# Mutating an antibody Fv against a Bacillota transcriptional repressor

The target was a transcriptional repressor from Bacillota, possibly a single domain of it: MERFTIQRKLILDAVSELGHARIKDISKYLEAESYNVSLATIYRNIDSLVNDDLLKKVTLNLKEDYYEIKNQPNHDHFICEKCGKIIDVAPKFNDQKEYVDDLGNLVTSIAVTYYGICKDCKQKSK

The starting Fv, numbered sequentially along each chain, was: VH: QVQLVESGGGVVQPGRSLRLSCAASGFIISRKKTHWVRQAPGKGLEWVAVIQAYGSFTYYADSVKGRFTISRDNSKNTLYLQMNSLRAEDTAVYYCARNDVNLGPDVTITAIWGQGTMVTVSS VL: DIQMTQSPSTLSASVGDRVTITCRASQSINKALAWYQQKPGKAPKLLIYKASTLASGVPLRFSGSGSGTEFTLTISSLQPDDFATYYCQQHILIWTFGQGTKVEIK

Predicted complex (target, then binder):
């Protein structure tokens, strides 16, 4: 896209290719593409890209924030307890966004995270 | 194993259209950016187009911009190149290709190329 | 757009020779340069990425150097398997290839 700076395009490329990316993953990817960008610069561009609805922060129960491309099919996440891989899974709850629960609270969003052992790690333990 | 296999090449008249396919196996095409590269007989490699993962962005070489469209069908795990308004200069072997970046202890890159499919544009 | 210029276009050499191929970018690409080897009827094979990092399985006689706008591929002692065409490629966001260098038997 001609209206994006090269840094924004490269960061979007990195997140897109990684699927789920921490700031340090983006930094490693850009270094592999021979483009050194400081962590501070990546943070600022990520903030800008989230504000522009091009990226979203993935709500996971992890110590570091993960980011993914905003424009993609609705999905939930599976996290492998052995290798740390994050896998997209089909949503269990029919994309419903808002409802009133049994306590009268308005539920505006649902995020589901599964934890377990991925297929590859299961095969290694045989 | 990871493979890319091109198909859909053939002989067509100038001004006509052709759609190339690139079938992926061993990985999910929608999760990896993939390029089209062409090589005219006896000539060098020329980059044609790329689609980013999840279809967010596409880029084209100036020589094909406005005539070619890169796309994919995730249900078929297949990348496409729609080629319209074909010219004699578009005669080439067309490859699909990608670099797989592995974020291990050391960052490594693995190149994956198909075998190519021949497109001939002649009267 | 970034343009890549290779020299020479054709190079004649004997087994055991040291071979040097140069690639120039029209603007700085830092170290975002790869080298490929291609034999007739085959897809290109990645030799070097990040200007100087050997791809897995590539013999140590291949080396790359350079940064910015000028890059070199060196084959320290040419082997029969090395007679092929070599391409440089910049890979910042999109790909741009040099025109190629054919290495032939003298």
């Amino acid at each position: 896209m001609e209206r994006f700076t090269i840094q924004r395009k490269l960061i979007l490329d990195a997140v897109s290719e990684l699927g789920h990316a921490r700031i340090k993953d983006i930094s490693k990817y850009l270094e592999a593409e021979s483009y050194n960008v400081s962590l501070a610069t990546i943070y600022r561009n990520i903030d800008s890209l989230v504000n522009d609805d091009l990226l979203k922060k993935v709500t996971l129960n992890l110590k570091e924030d993960y980011y993914e491309i905003k424009n993609q099919p609705n999905h939930d996440h599976f996290i492998c307890e052995k290798c740390g891989k994050i896998i997209d899974v089909a949503p269990k709850f029919n994309d419903q966004k808002e409802y009133v629960d049994d306590l009268g609270n308005l539920v505006t969003s649902i995020a589901v995270t599964y934890y377990g052992i991925c297929k590859d790690c299961k095969q290694k333990s045989k | 194993q990871v493979q890319l296999v091109e198909s859909g090449g053939g002989v067509v008249q100038p001004g006509r259209s052709l759609r190339l396919s690139c079938a992926a196996s061993g990985f999910i095409i929608s999760r990896k950016k993939t390029h089209w590269v062409r090589q005219a007989p006896g000539k060098g490699l020329e980059w044609v187009a790329v689609i980013q993962a999840y279809g967010s962005f596409t880029y084209y070489a100036d020589s094909v911009k406005g005539r070619f469209t890169i796309s994919r069908d995730n249900s078929k795990n297949t990348l496409y190149l729609q080629m319209n308004s074909l010219r004699a200069e578009d005669t080439a072997v067309y490859y699909c290709a990608r670099n797989d970046v592995n974020l291990g202890p050391d960052v490594t890159i693995t190149a994956i190329w198909g075998q190519g499919t021949m497109v001939t544009v002649s009267s | 757009d970034i343009q890549m210029t290779q020299s020479p276009s054709t190079l004649s050499a004997s087994v055991g020779d040291r071979v040097t191929i140069t690639c120039r970018a029209s603007q700085s690409i830092n170290k975002a340069l790869a080298w490929y080897q291609q034999k007739p009827g085959k897809a290109p094979k990645l030799l070097i990425y990040k200007a100087s990092t050997l791809a897995s399985g590539v013999p140590l006689r291949f080396s790359g150097s350079g940064s910015g706008t000028e890059f070199t591929l060196t084959i320290s002692s040419l082997q029969p398997d090395d007679f092929a065409t070599y391409y440089c490629q910049q890979h910042i966001l999109i790909w741009t290839f040099g025109q190629g260098t054919k290495v032939e038997i003298k």

All structures and binding outcomes described here came from computation, and none was measured.

Trial 1. Heavy-chain p.Tyr59Phe and p.Val101Gln presumably made the binder inferior to the baseline, initially the starting design. Tyr59 in CDR-H2 had grazed target Lys9, and Val101 in CDR-H3 had packed against target Tyr29. The variant could not be placed reliably, but a polar amide may have suited that aromatic neighbour less than valine did.

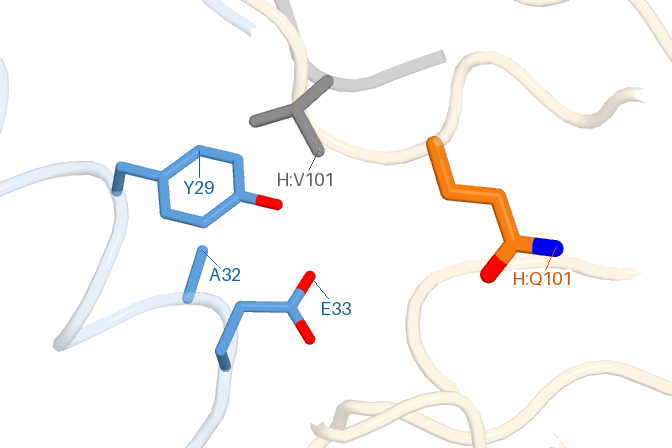
Heavy-chain p.Val101Gln near target Tyr29, Ala32 and Glu33, with the old side chain gray, the new one orange and the target residues blue. The close-ups each come from a single predicted structure, whose polar contacts are dashed; the discussion ignores those that don't recur across predictions.

Trial 2. With heavy-chain p.Lys33Pro and light-chain p.Ala32Tyr, one would have expected much weaker binding than the baseline's. Lys33 in CDR-H1 had formed a salt bridge with target Asp13 and a backbone hydrogen bond with Glu17, while light-chain Ala32 had skimmed target Glu33 and Ser34. No dependable pose emerged. Proline offers no positive charge, and tyrosine may have crowded the interface.

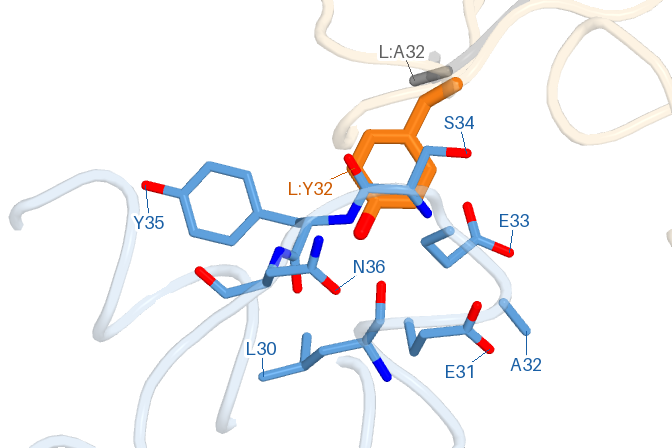
Light-chain p.Ala32Tyr, overlaid on the earlier pose, near target Glu33, Ser34 and Tyr35.

Trial 3. With heavy-chain p.Ala53Tyr and light-chain p.Lys50Phe applied, binding was presumably reduced. Ala53 in CDR-H2 had rested on target Ser16, and Lys50 in CDR-L2 on target Ala32. The new arrangement was uncertain; either ring may have fitted poorly against these helical surfaces.

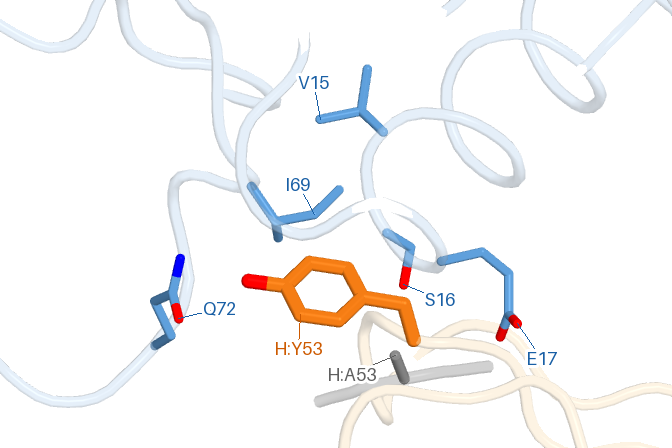
Heavy-chain p.Ala53Tyr, overlaid on the earlier pose, near target Ser16 and Glu17.

Trial 4. Heavy-chain p.Arg31Ile, p.Ala53Glu and p.Gly104Val greatly diminished predicted binding. Arg31 had lightly touched target Ser16, Glu17 and Asp88, and Gly104 had brushed target Lys28. No pose was trustworthy, but removing a positive charge and adding a negative one near Glu17 was plausibly unfavorable.

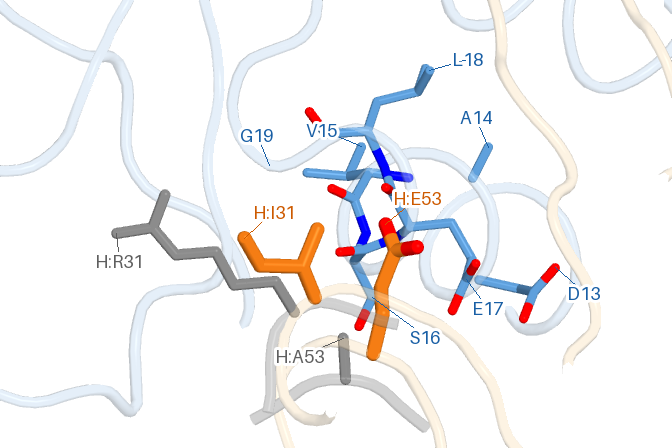
Heavy-chain p.Ala53Glu and p.Arg31Ile, overlaid on the earlier pose, near target Asp13, Ser16 and Glu17.

Trial 5. Heavy-chain p.Val101Ala and light-chain p.Leu93Val presumably left the binder inferior to the baseline. Both shortened a nonpolar side chain: Val101 had met target Tyr29, and Leu93 in CDR-L3 had met target Ile6 and Lys9. The complex remained unresolved, perhaps because the replacements fell short of these partners.

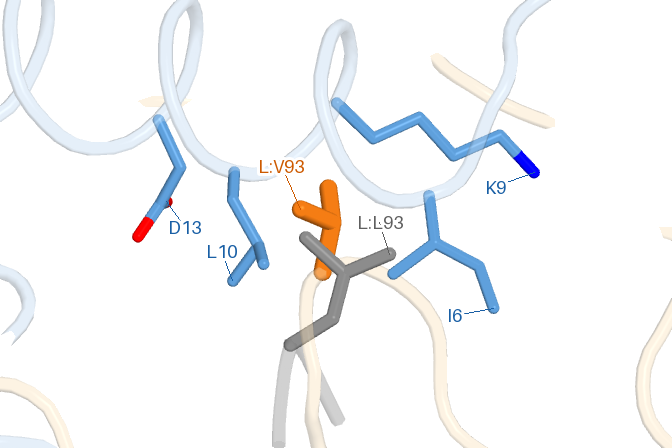
Light-chain p.Leu93Val near target Ile6, Lys9, Leu10 and Asp13.

Trial 6. The heavy-chain p.Tyr59Trp and p.Gly104Asp variant was expected to bind more weakly than the baseline. The original residues had made only glancing contact with target Lys9 and Lys28, respectively. With the variant's placement in doubt, the contacts did not explain the decline.

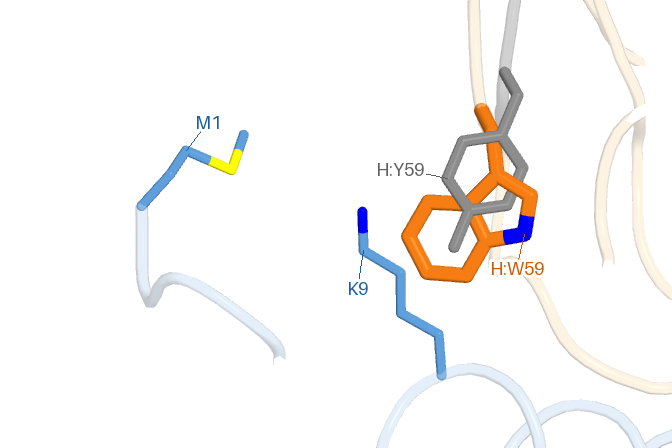
Heavy-chain p.Tyr59Trp near target Met1 and Lys9.

Trial 7. With heavy-chain p.Tyr54Arg and p.Phe57Ile applied in CDR-H2, binding was presumably enhanced. Tyr54 had packed against target Gln72, whereas Arg54 hydrogen-bonded to the backbone of target Ser16 and lay against Gly19. Arginine's long, hydrogen-donating side chain plausibly suited this helix end. Ile57 kept phenylalanine's contact with target Leu12 but lost Phe4.

Elsewhere, heavy-chain Ala53 and Tyr59 gained packing against target Glu17 and Lys9, respectively, and light-chain Ile92 reached target Leu10. Heavy-chain Leu103 left target Leu18. Both mutations entered the baseline.

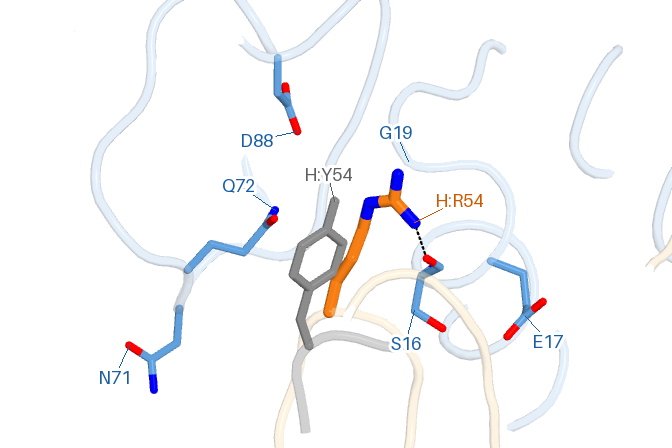
Heavy-chain p.Tyr54Arg near target Ser16, Glu17, Gly19 and Gln72.

Trial 8. Heavy-chain p.Arg54Lys, p.Tyr59Phe and p.Leu103Trp sharply diminished predicted binding. Arg54 had bonded to the target backbone, while Tyr59 and Leu103 had packed against target Lys9 and Tyr29. No credible pose remained. Lysine preserved the charge but not arginine's bonding geometry, although the lost hydroxyl or the bulky tryptophan could equally have been responsible.

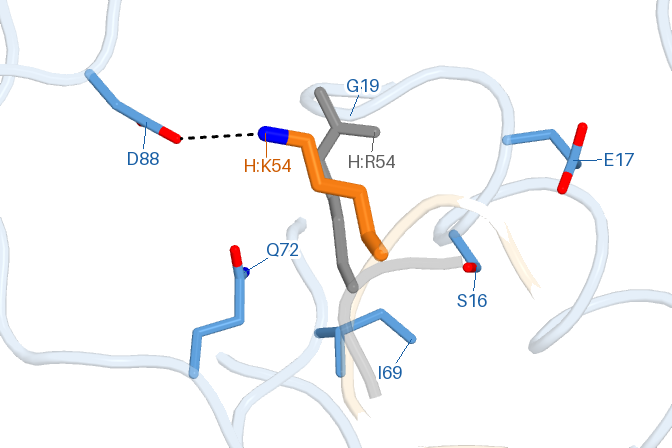
Heavy-chain p.Arg54Lys near target Ser16, Glu17 and Gly19.

Trial 9. Heavy-chain p.Gln52Ser and p.Ala53Glu with light-chain p.His91Tyr presumably made the binder far inferior to the baseline. Gln52 and Ala53 had lain against target Ser16, with Ala53 also meeting Glu17, and His91 in CDR-L3 had hydrogen-bonded to target Glu33. The variant's position was indeterminate. Repulsion from Glu17 and disruption of the histidine bond were both plausible causes.

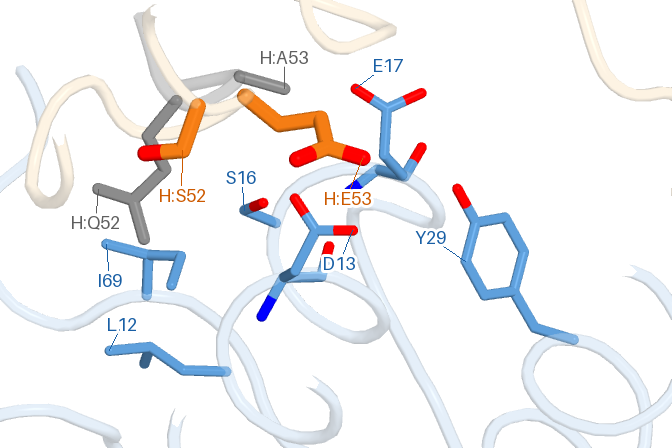
Heavy-chain p.Ala53Glu and p.Gln52Ser, overlaid on the earlier pose, near target Asp13, Ser16 and Glu17.

Trial 10. With heavy-chain p.Ala53Asn and light-chain p.Leu93Asp, one would have expected much weaker binding than the baseline's. Ala53 had fitted against target Ser16 and Glu17, while Leu93 had covered target Ile6, Lys9, Leu10 and Asp13. No firm pose was obtained. Asparagine may have needed more room, and aspartate probably suited the largely nonpolar patch poorly.

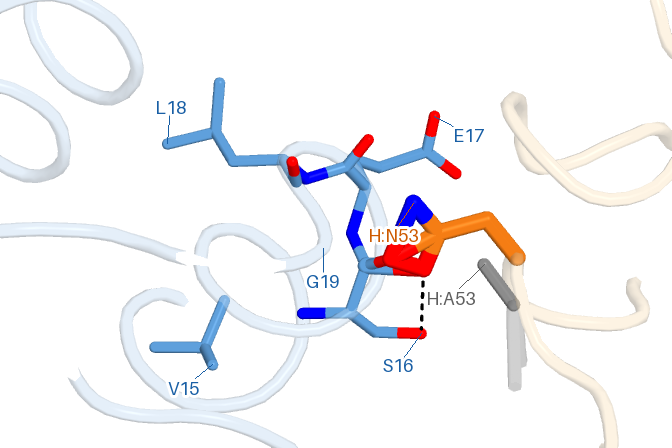
Heavy-chain p.Ala53Asn near target Ser16 and Glu17.

Trial 11. With heavy-chain p.Gln52Asn and light-chain p.Ile29Thr applied, binding was presumably reduced. The shorter Asn52 packed against target Glu17 instead of Ser16, and Thr29 lost isoleucine's faint contact with target Ser34. Heavy-chain Ala53 gained a backbone hydrogen bond with Glu17 but stopped packing against Ser16. Heavy-chain Lys33 and Tyr59 also lost packing against target Asp13 and Lys9, suggesting a looser fit along that helix.

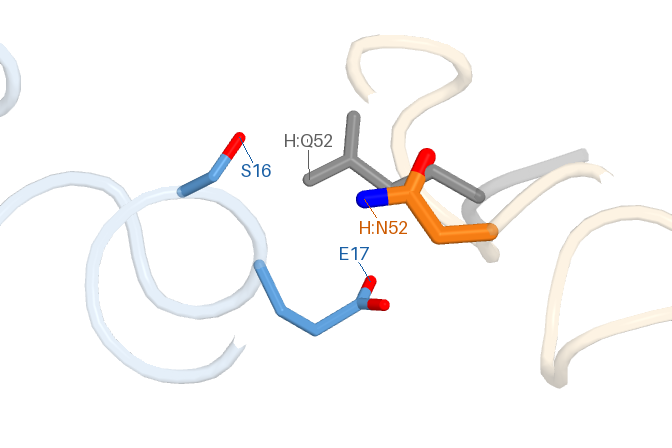
Heavy-chain p.Gln52Asn near target Ser16 and Glu17, with the old binder overlaid on the new pose.

Trial 12. Heavy-chain p.Ala53Lys and p.Tyr59Arg with light-chain p.Leu93Gln greatly diminished predicted binding. The variant had no reliable placement. Arginine put a positive charge where tyrosine had met target Lys9, glutamine brought polarity to the patch around target Ile6 and Leu10, and lysine added bulk beside target Ser16. Any of these could have contributed.

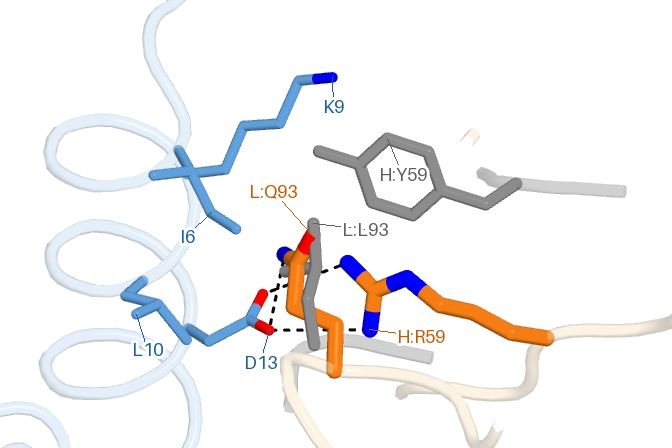
Light-chain p.Leu93Gln and heavy-chain p.Tyr59Arg near target Ile6, Lys9, Leu10 and Asp13.

Trial 13. Heavy-chain p.Arg54Tyr and light-chain p.Asn30Met presumably made the binder inferior to the baseline. Tyr54 still had a backbone hydrogen bond with target Ser16 and packed against Ser16, Gly19, Ile69 and Gln72. Met30 in CDR-L1 traded asparagine's hydrogen bond to the target Ser34 backbone for packing against Tyr35 and Asn36, and light-chain Ile92 left target Leu10. The broader packing apparently did not compensate for the lost charge, bond or Leu10 contact.

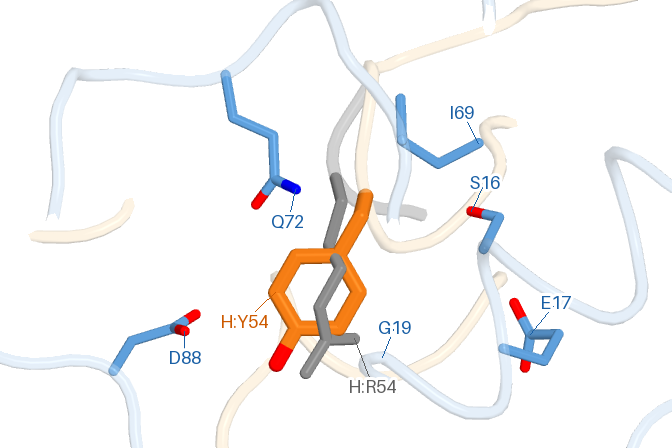
Heavy-chain p.Arg54Tyr near target Ser16, Gly19, Ile69 and Gln72.

Trial 14. The heavy-chain p.Ile57Phe, p.Asn99Arg and p.Ala111Thr variant was expected to bind more tightly than the baseline. The restored Phe57 kept target Leu12 and added Leu54. In CDR-H3, Asn99 had made no lasting contact, but Arg99 formed a salt bridge with target Glu33; position 111 had no stable contact before or after. Light-chain Ala32 and His91 gained packing against target Tyr35, and His91 also hydrogen-bonded to it. Charge pairing and nonpolar packing both plausibly helped, and all three mutations joined the baseline.

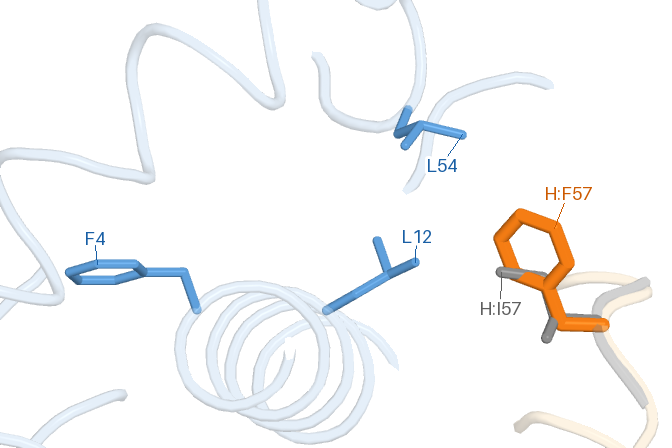
Heavy-chain p.Ile57Phe near target Phe4, Leu12 and Leu54.

Trial 15. With heavy-chain p.Val101Tyr and light-chain p.Lys50His applied, binding was presumably much reduced. Tyr101 kept valine's packing against target Tyr29 and Glu33 and added a hydrogen bond to Glu33. His50 bonded to the backbone of target Ala32, which lysine had only brushed. However, light-chain Ala32 lost its packing against target Tyr35, and light-chain His91 lost its hydrogen bonds there. The local gains may have come at the cost of a more valuable interaction nearby.

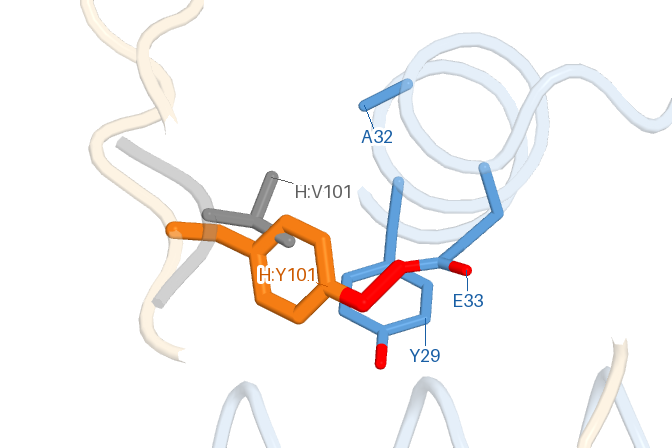
Heavy-chain p.Val101Tyr near target Tyr29, Ala32 and Glu33.

Trial 16. Heavy-chain p.Gln52Leu and p.Ser56Gly enhanced predicted binding. Leu52 packed against target Asp13, whereas glutamine had met Ser16. Neither residue at position 56 held a target contact, but glycine's flexibility may have let CDR-H2 settle: heavy-chain Gly55 gained a backbone hydrogen bond with target Asn71, and Phe57 reached target Ile69. Light-chain His91 lost its packing against target Tyr35. Both mutations were carried into the baseline.

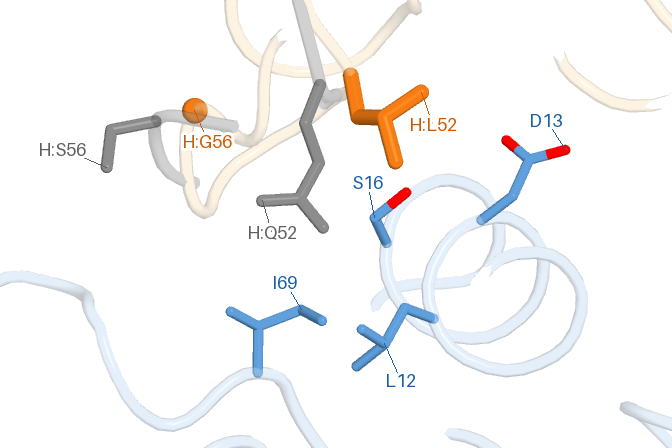
Heavy-chain p.Gln52Leu and p.Ser56Gly near target Leu12, Asp13, Ser16 and Ile69.

Trial 17. Heavy-chain p.Lys33Leu and p.Arg99Ile presumably made the binder far inferior to the baseline. Lys33 had formed a salt bridge with target Asp13 and hydrogen bonds with Glu17 and Tyr29, while Arg99 had paired with target Glu33. No convincing pose survived, probably because nonpolar side chains could not complement this acidic surface.

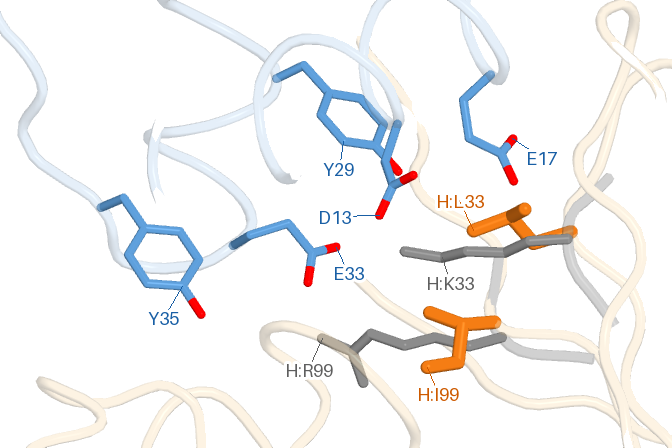
Heavy-chain p.Lys33Leu and p.Arg99Ile near target Asp13, Glu17, Tyr29 and Glu33.

The best design came from trial 16 and was predicted to bind far better than the start, with a confidently modelled interface. It carried heavy-chain p.Gln52Leu, p.Tyr54Arg, p.Ser56Gly, p.Asn99Arg and p.Ala111Thr: VH: QVQLVESGGGVVQPGRSLRLSCAASGFIISRKKTHWVRQAPGKGLEWVAVILARGGFTYYADSVKGRFTISRDNSKNTLYLQMNSLRAEDTAVYYCARRDVNLGPDVTITTIWGQGTMVTVSS VL: DIQMTQSPSTLSASVGDRVTITCRASQSINKALAWYQQKPGKAPKLLIYKASTLASGVPLRFSGSGSGTEFTLTISSLQPDDFATYYCQQHILIWTFGQGTKVEIK

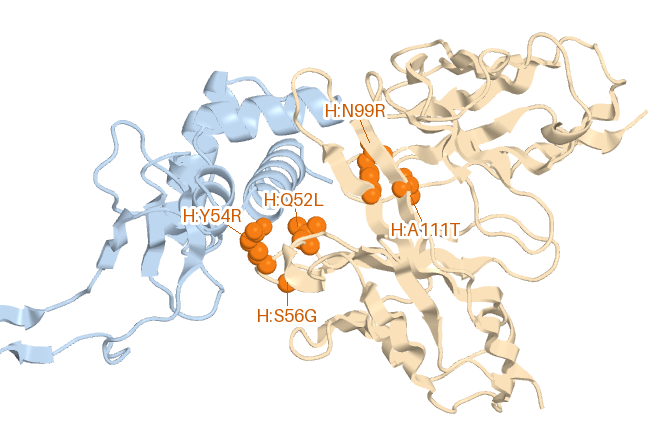
The final complex, with the target pale blue, the binder pale orange and the side chains that differ from the start as orange spheres.

Because every trial combined mutations, no single position's contribution was isolated. Taken together, the predictions favored positive or hydrogen-donating side chains at the target's acidic helices: heavy-chain Lys33 for Asp13, heavy-chain Arg54 for the backbone of Ser16 and Glu17, and heavy-chain Arg99 and light-chain His91 for Glu33.

Around these, they favored well-fitted packing. Heavy-chain Leu52 lay against target Asp13, Tyr59 against Lys9, and Phe57 against Leu12, Leu54 and Ile69, while heavy-chain Val101 and Leu103 covered target Tyr29. Light-chain Ile92 and Leu93 together served the patch around target Ile6 and Leu10. Small residues suited heavy-chain positions 53 and 56 and light-chain position 32.

The predictions disfavored variants that enlarged heavy-chain Ala53, removed the salt bridges, replaced heavy-chain Tyr59 or Val101, shortened light-chain Leu93 or made it polar, or gave up the light-chain hydrogen bonding to target Tyr35.